# Tuning a nanobody against a Sphingomonas plasmid stabilization protein

The target is a plasmid stabilization protein from an unclassified Sphingomonas.

Target sequence: MILRWSQTARDDLTDILLHIAADDPAMALRFIDGLTTVGEALLDAPRGYPIVDGIRAKNIRRRSYRGYGLYYRVMGERLTILRVLHGARDVHSLLDKNPATD

Starting nanobody, numbered sequentially along the chain: EVQLVESGGGLVQTGDSLRLSCAASGSIGRFKAYAWFRQAPGKQRELVARVNSSGFAEYADFAKVRFTISRDTAKQTVYLQMSSLRPEDTAVYYCAVSVNLDLYWGQGTQVTVSS

Backbone model:
Amino acid sequence: MILRWSQTARDDLTDILLHIAADDPAMALRFIDGLTTVGEALLDAPRGYPIVDGIRAKNIRRRSYRGYGLYYRVMGERLTILRVLHGARDVHSLLDKNPATD
Amino acid sequence: EVQLVESGGGLVQTGDSLRLSCAASGSIGRFKAYAWFRQAPGKQRELVARVNSSGFAEYADFAKVRFTISRDTAKQTVYLQMSSLRPEDTAVYYCAVSVNLDLYWGQGTQVTVSS
């Protein structure tokens, strides 16, 4: 199984990094390392986390990490991380446009 | 290695406008987020504005009305247009870029706003 980060998910990570870096750049880098480590570890249990309910897109799963959700999809032999969002932000807005094409 | 050079700072009066520039030199990767931060004497560094690779900009509350972040991807340059400047905006302004989740800082440019 191959793990990919969508372009939008990579943008989310850099936004988080820059948001935290104002206070503590070293902590910001460690936090991003934690997020990416958690994302890579999804390959250990691709279907081990809950499916997000109440959205139009199907087969979107979420893993939580320190107040953020990693939103991902498993399709065949590909695991794609679609977004990394703080809390329960507007997941419908995440999927109204076509971000999964990244 | 990425080097960032800020310019456009200076001494201005209350109500003036300034445009800060930040040019990235060296070979940077693609599709990176840029940000402006500021640090007044004795205060913590704070985010002013950021723009992601898709062009979405976000601003601190104090900057939402008076400041505009923009970029020129062909020149690897980010700008901060500051309007209606106040003495409270006096700070060193730092450019930052995130490339491949690494973080690079400029040396800063001083903005001083007199009454």

All the structures and outcomes here are computed predictions, and none has been measured in an experiment.

## 1. S to G at position 54

The model suggests that changing S to G at position 54 leaves affinity for the target about where it was. In the starting design, S54 sits in the binder's CDR2 loop and forms a hydrogen bond with the target's D11. Glycine removes the hydroxyl and makes the backbone more flexible. This candidate cannot be placed reliably on the target, so its contacts cannot explain the tie. The starting design remains the best design so far.

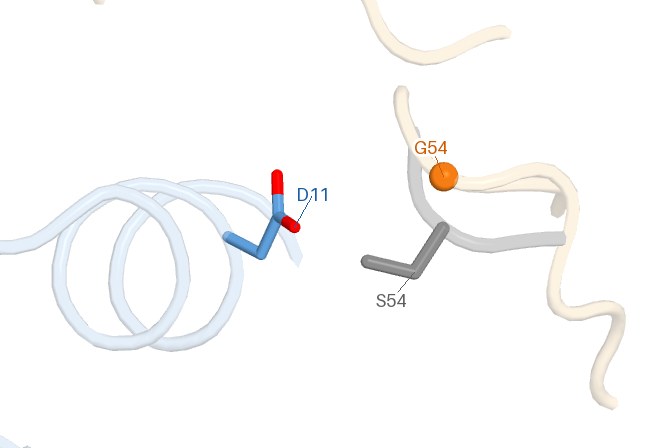
S to G at position 54 beside target D11, with the old side chain in gray, the new residue in orange and the target in blue. Throughout, dashed lines are the polar contacts of just the one model drawn; the discussion ignores those that don't recur across predictions.

## 2. S to I at position 98

Mutating S to I at position 98 enhances predicted binding. The serine, in CDR3, only grazes the target's T14 and L17. Isoleucine packs against both and reaches L18 on the same helix. Two leucines and a threonine methyl make a largely nonpolar patch, which probably suits a hydrocarbon side chain better than a small hydroxyl. This candidate becomes the best design so far.

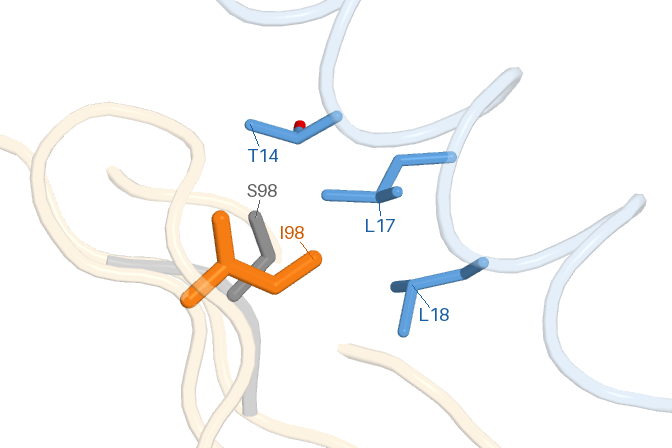
S to I at position 98, with target T14, L17 and L18.

## 3. N to K at position 52

With N to K at position 52, engagement with the target is expected to fade. The binder's N52, in CDR2, rests against the target's D11 and hydrogen bonds to it. Lysine could in principle form a salt bridge there, but the candidate has no dependable binding geometry. Its long, charged side chain may fit the space poorly. The mutation is dropped.

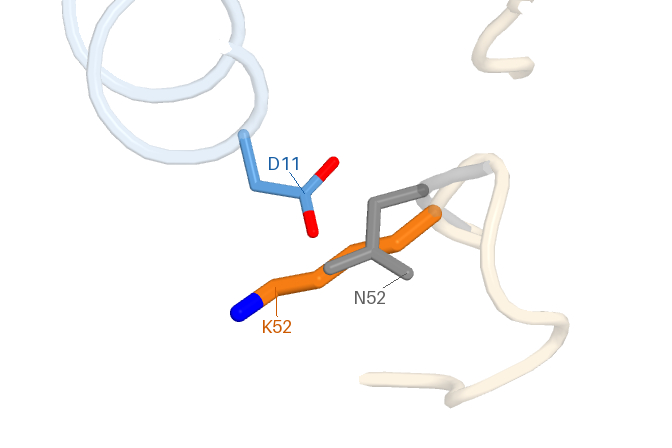
N to K at position 52, with target D11.

## 4. I to F at position 98

On this prediction, I to F at position 98 would make binding much weaker. Isoleucine lies against the target's T14, L17 and L18, whereas the phenylalanine candidate finds no convincing placement. Both residues are hydrophobic, so the likely problem is shape: a broad, rigid ring may not fit between the loop and the helix. The binder keeps I98.

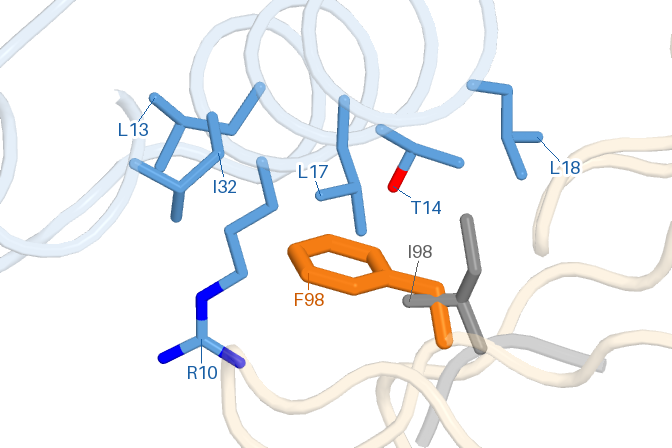
I to F at position 98, with target R10, L13, T14, L17, L18 and I32.

## 5. N to L at position 52

The mutation N to L at position 52 is predicted to leave the nanobody better able to bind. Leucine still packs against the target's D11 and adds a contact with its T14. Hydrogen bonds to D11 are lost from both this position and the binder's S53. The added nonpolar packing seems to outweigh them, perhaps because water competes well for exposed hydrogen bonds. L52 joins I98 in the best design so far.

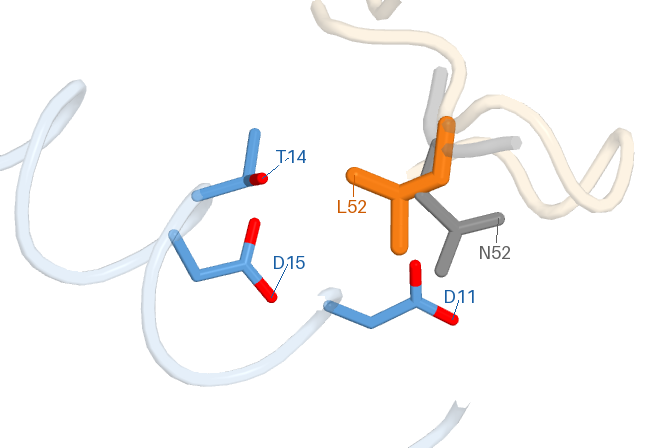
N to L at position 52, with target D11, T14 and D15.

## 6. D to R at position 102

With D to R at position 102 in place, the modelled nanobody binds the target less well. The aspartate, in CDR3, just brushes the target's L29, and arginine makes no lasting contact at all. The binder's S53 regains its hydrogen bond to target D11, but that does not rescue the candidate. Reversing the charge might disturb the loop, though the contacts give no clear cause. D102 stays.

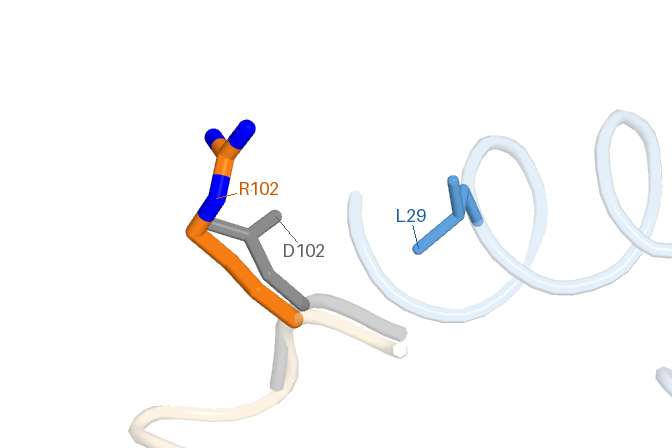
D to R at position 102, with target L29.

## 7. L to M at position 52

The model suggests that L to M at position 52 lowers affinity. Methionine touches the same target residues as leucine, D11 and T14, so the contacts alone do not explain the difference. One possibility is that its flexible, unbranched chain costs more to hold still than the compact leucine does. The best design so far keeps L52.

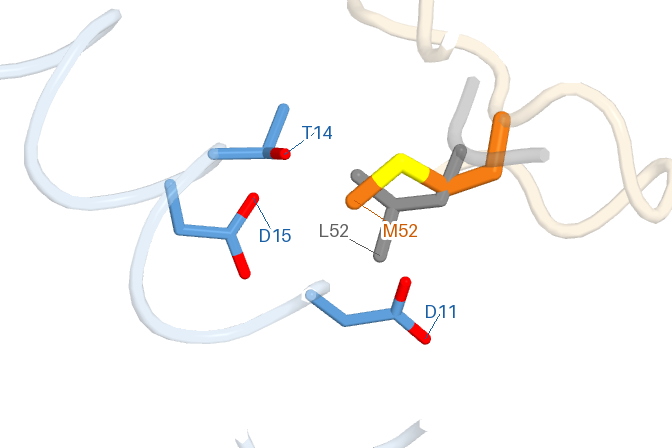
L to M at position 52, with target D11, T14 and D15.

## 8. D to V at position 102

Mutating D to V at position 102 diminishes predicted binding. As with arginine, the light contact with the target's L29 disappears and the binder's S53 recovers its hydrogen bond to target D11. Since a long cationic residue and a small nonpolar one both do worse, aspartate may contribute indirectly, through its charge or the shape it gives CDR3. The mutation is not kept.

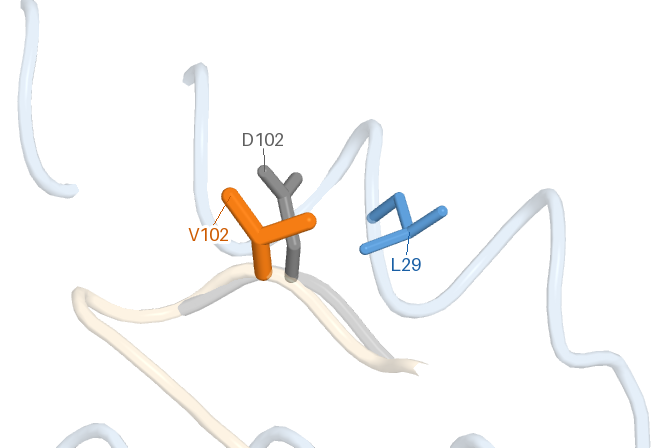
D to V at position 102, with target L29.

## 9. I to H at position 98

With I to H at position 98, engagement is expected to fall sharply. Isoleucine's packing against the target's T14, L17 and L18 gives way to a complex with no well-defined arrangement. Histidine brings a ring, as phenylalanine does, and adds polar nitrogens beside a nonpolar patch. Together, those results suggest that rings are a poor fit here. I98 remains in place.

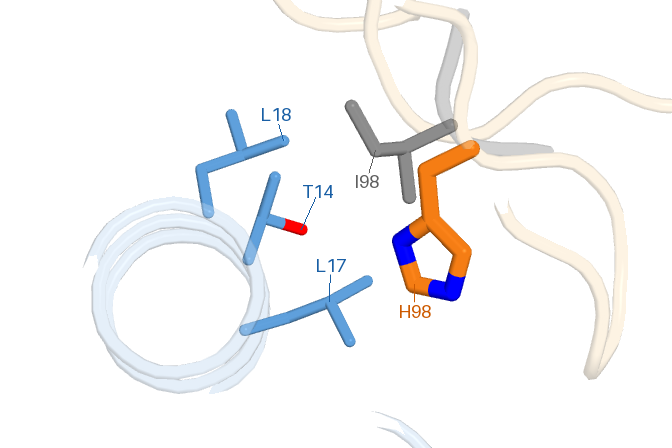
I to H at position 98, with target T14, L17 and L18.

## 10. I to V at position 98

On this prediction, I to V at position 98 would make binding stronger. Valine is one carbon smaller than isoleucine, yet it still packs against the target's T14, L17 and L18. With the partners unchanged, the reason is uncertain, but valine may cover the patch with less crowding while keeping the branch next to the backbone. The best design so far now carries L52 and V98.

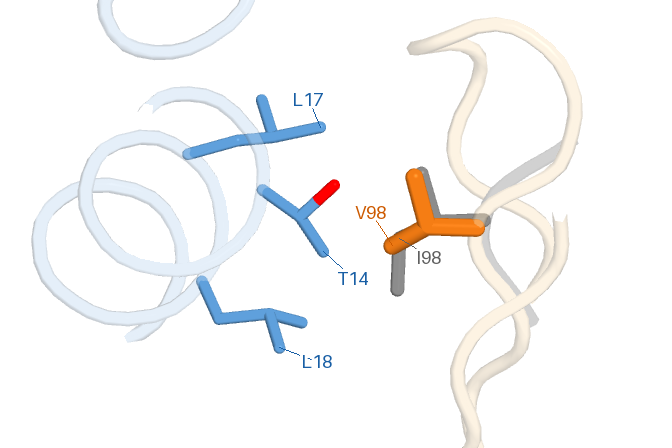
I to V at position 98, with target T14, L17 and L18.

## 11. S to A at position 53

The mutation S to A at position 53 is predicted to leave the nanobody about as able to bind as before. In the best design so far, this CDR2 serine hydrogen bonds to the target's Q7. Alanine loses that bond and only skims target Q7 and D11. The hydrogen bond therefore appears to be worth little. With no clear gain, S53 stays.

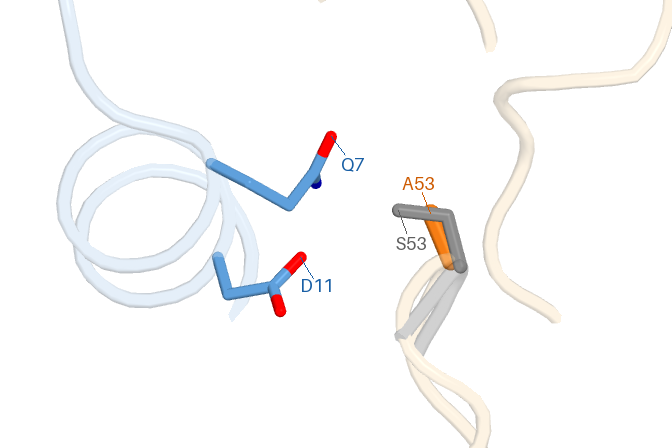
S to A at position 53, with target Q7 and D11.

## 12. L to I at position 101

With L to I at position 101 in place, the modelled nanobody binds far worse. The binder's L101, in CDR3, packs against both L13 and I32 of the target. Isoleucine keeps only the I32 contact, and the binder's V98 also loses its hold on target T14. The two side chains are isomers, so moving the branch toward the backbone probably spoils the fit and may shift the loop. The mutation is dropped.

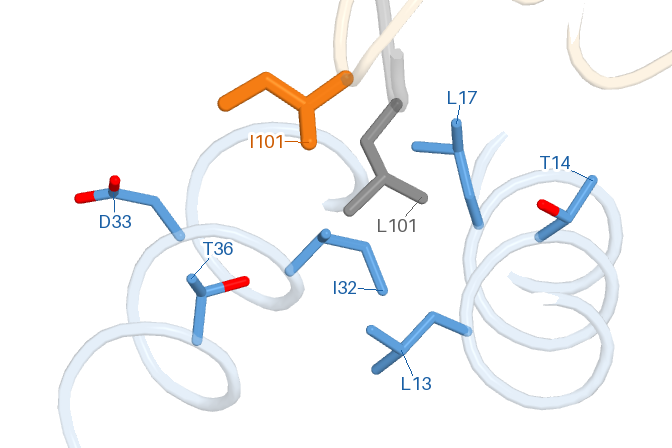
L to I at position 101, with target L13, T14, L17, I32, D33 and T36.

## 13. L to T at position 101

The model suggests that L to T at position 101 leaves affinity far lower than before. Where leucine bridges the target's L13 and I32, threonine yields no trustworthy bound structure. It branches near the backbone like isoleucine, and it is also shorter and more polar, all of which would plausibly count against it at this hydrophobic site. The binder keeps L101.

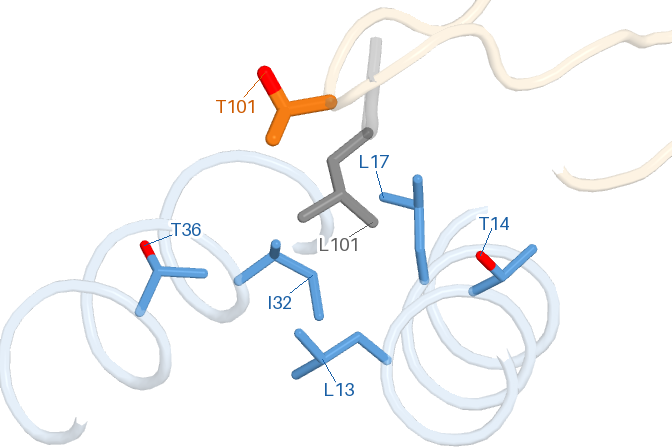
L to T at position 101, overlaid on the earlier design's pose, with target L13, T14, L17, I32 and T36.

## 14. S to R at position 53

Mutating S to R at position 53 diminishes predicted binding. Serine's hydrogen bond to the target's Q7 is lost, and arginine finds no stable partner, even with the acidic target residue D11 nearby. Alanine gives up the same bond at no clear cost, so arginine's bulk or charge is the likelier cause. This candidate is set aside.

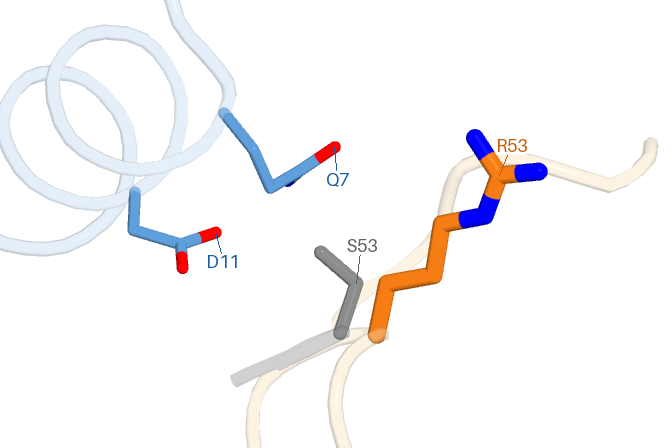
S to R at position 53, with target Q7 and D11.

## 15. A to L at position 33

With A to L at position 33, engagement is expected to drop steeply. The alanine, in CDR1, makes only a glancing contact with the target's T14. With leucine, the model can no longer settle on how the proteins meet. A light contact need not mean there is room to spare, and the larger side chain may push the target helix away. A33 stays.

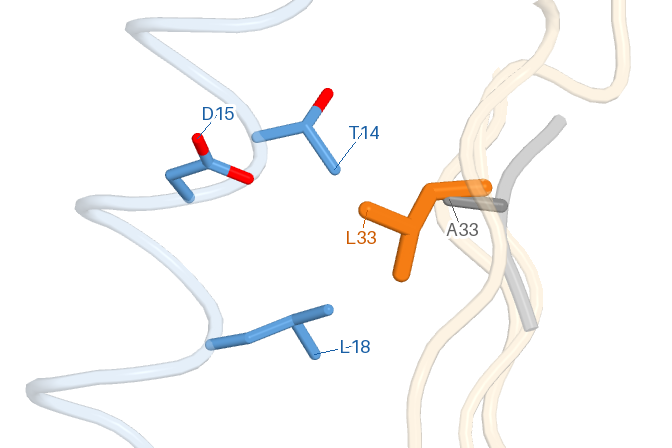
A to L at position 33, with target T14, D15 and L18.

## 16. K to N at position 32

On this prediction, K to N at position 32 would make binding much stronger. The lysine, in CDR1, has no consistent contact with the target, while asparagine settles against its T14. A shorter, neutral side chain may sit more comfortably beside this partly polar residue. Removing the charge or reshaping the loop could also contribute to so large a gain. N32 joins L52 and V98 in the best design so far.

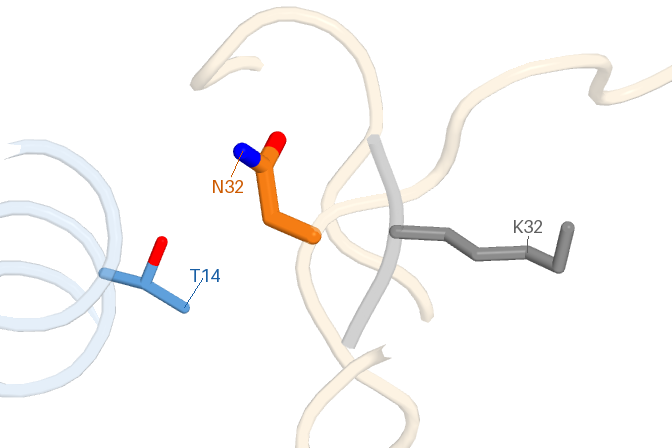
K to N at position 32, with target T14.

## 17. L to E at position 103

With L to E at position 103 in place, the modelled nanobody binds much more poorly. This CDR3 leucine lightly touches the target's L18, A21, P25 and L29, and the glutamate candidate cannot be positioned with any certainty. All of those neighbors are nonpolar, so a carboxylate would probably have to shed water with no partner to compensate. The binder keeps L103.

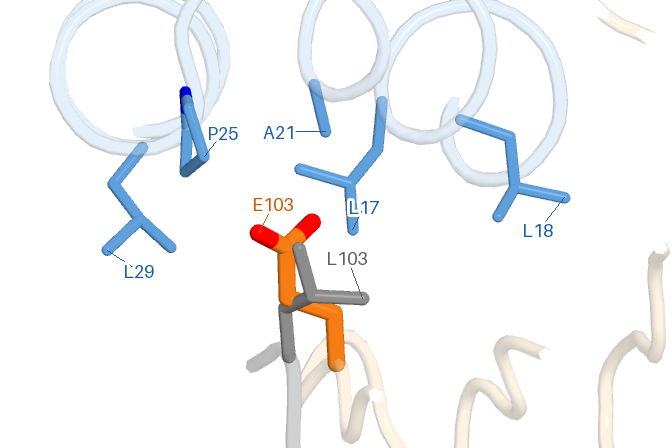
L to E at position 103, with target L17, L18, A21, P25 and L29.

## 18. V to L at position 98

The mutation V to L at position 98 is predicted to leave the nanobody far less able to bind. Leucine keeps valine's contacts with the target's T14 and L17 but loses L18. The hydrogen bond from the binder's framework residue Q44 to target D23 also disappears, hinting at a wider shift. Valine and isoleucine both branch at the beta carbon, while leucine branches one carbon farther out, which may put its bulk where there is little room. V98 stays.

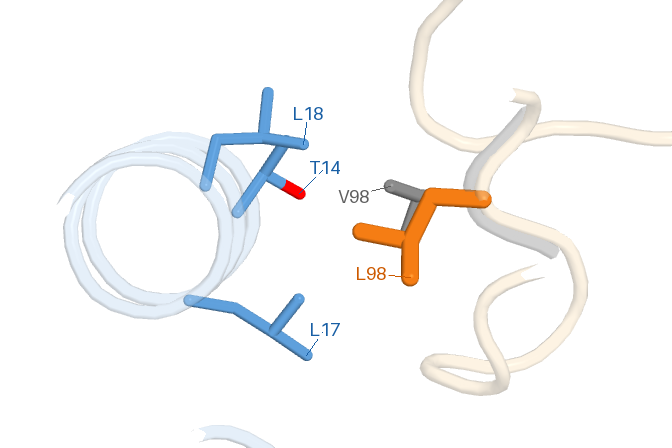
V to L at position 98, with target T14, L17 and L18.

## 19. L to I at position 101, alongside N32

The model suggests that L to I at position 101, now in a binder carrying N32, lowers affinity. This time isoleucine keeps both of leucine's target partners, L13 and I32, and the penalty is milder than in candidate 12. The contacts do not account for the remaining loss, but leucine's shape seems to be preferred in both backgrounds. The mutation is not carried forward.

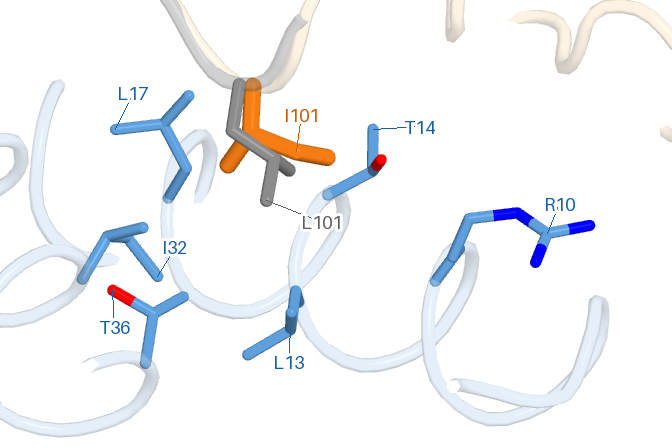
L to I at position 101, with target R10, L13, T14, L17, I32 and T36.

## The final design and what the predictions favor

The best design overall is candidate 16, which is predicted to bind far better than the start and has a confidently modelled interface. It carries K to N at position 32, N to L at position 52 and S to V at position 98.

Final sequence: EVQLVESGGGLVQTGDSLRLSCAASGSIGRFNAYAWFRQAPGKQRELVARVLSSGFAEYADFAKVRFTISRDTAKQTVYLQMSSLRPEDTAVYYCAVVVNLDLYWGQGTQVTVSS

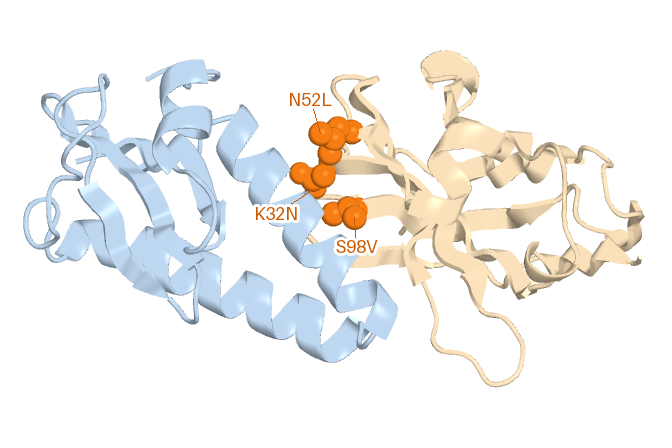
The final complex, with the target in pale blue, the binder in pale orange and the side chains that differ from the start as orange spheres.

The predictions favor closely fitted aliphatic side chains against this target's helices. Binder position 98 does best with a small, beta-branched residue on target T14, L17 and L18, with valine ahead of isoleucine. Position 101 prefers leucine, spanning target L13 and I32. Around target T14, the favored binder residues are asparagine at 32, a small alanine at 33 and leucine at 52. The binder's L103 and D102 are worth keeping despite their faint contacts.

Other binder residues contribute to the modelled interface but are never varied, so their preferences are untested. A35 and F37 cover target L18, with F37 also reaching A21 and A22, and W105 rests on target P25. R50 forms a salt bridge with target D15, and Q44 hydrogen bonds to target D23. The binder's E58 lies near target D15, a possible source of repulsion.

The predictions argue against rings or leucine at binder position 98, beta-branched residues at 101, extra bulk at 33 and a negative charge at 103. Positive charges at 52, 53 and 102 all do worse, even where an acidic target residue is close. In these models, the target mainly rewards compact, uncharged side chains whose size and branching match its surface.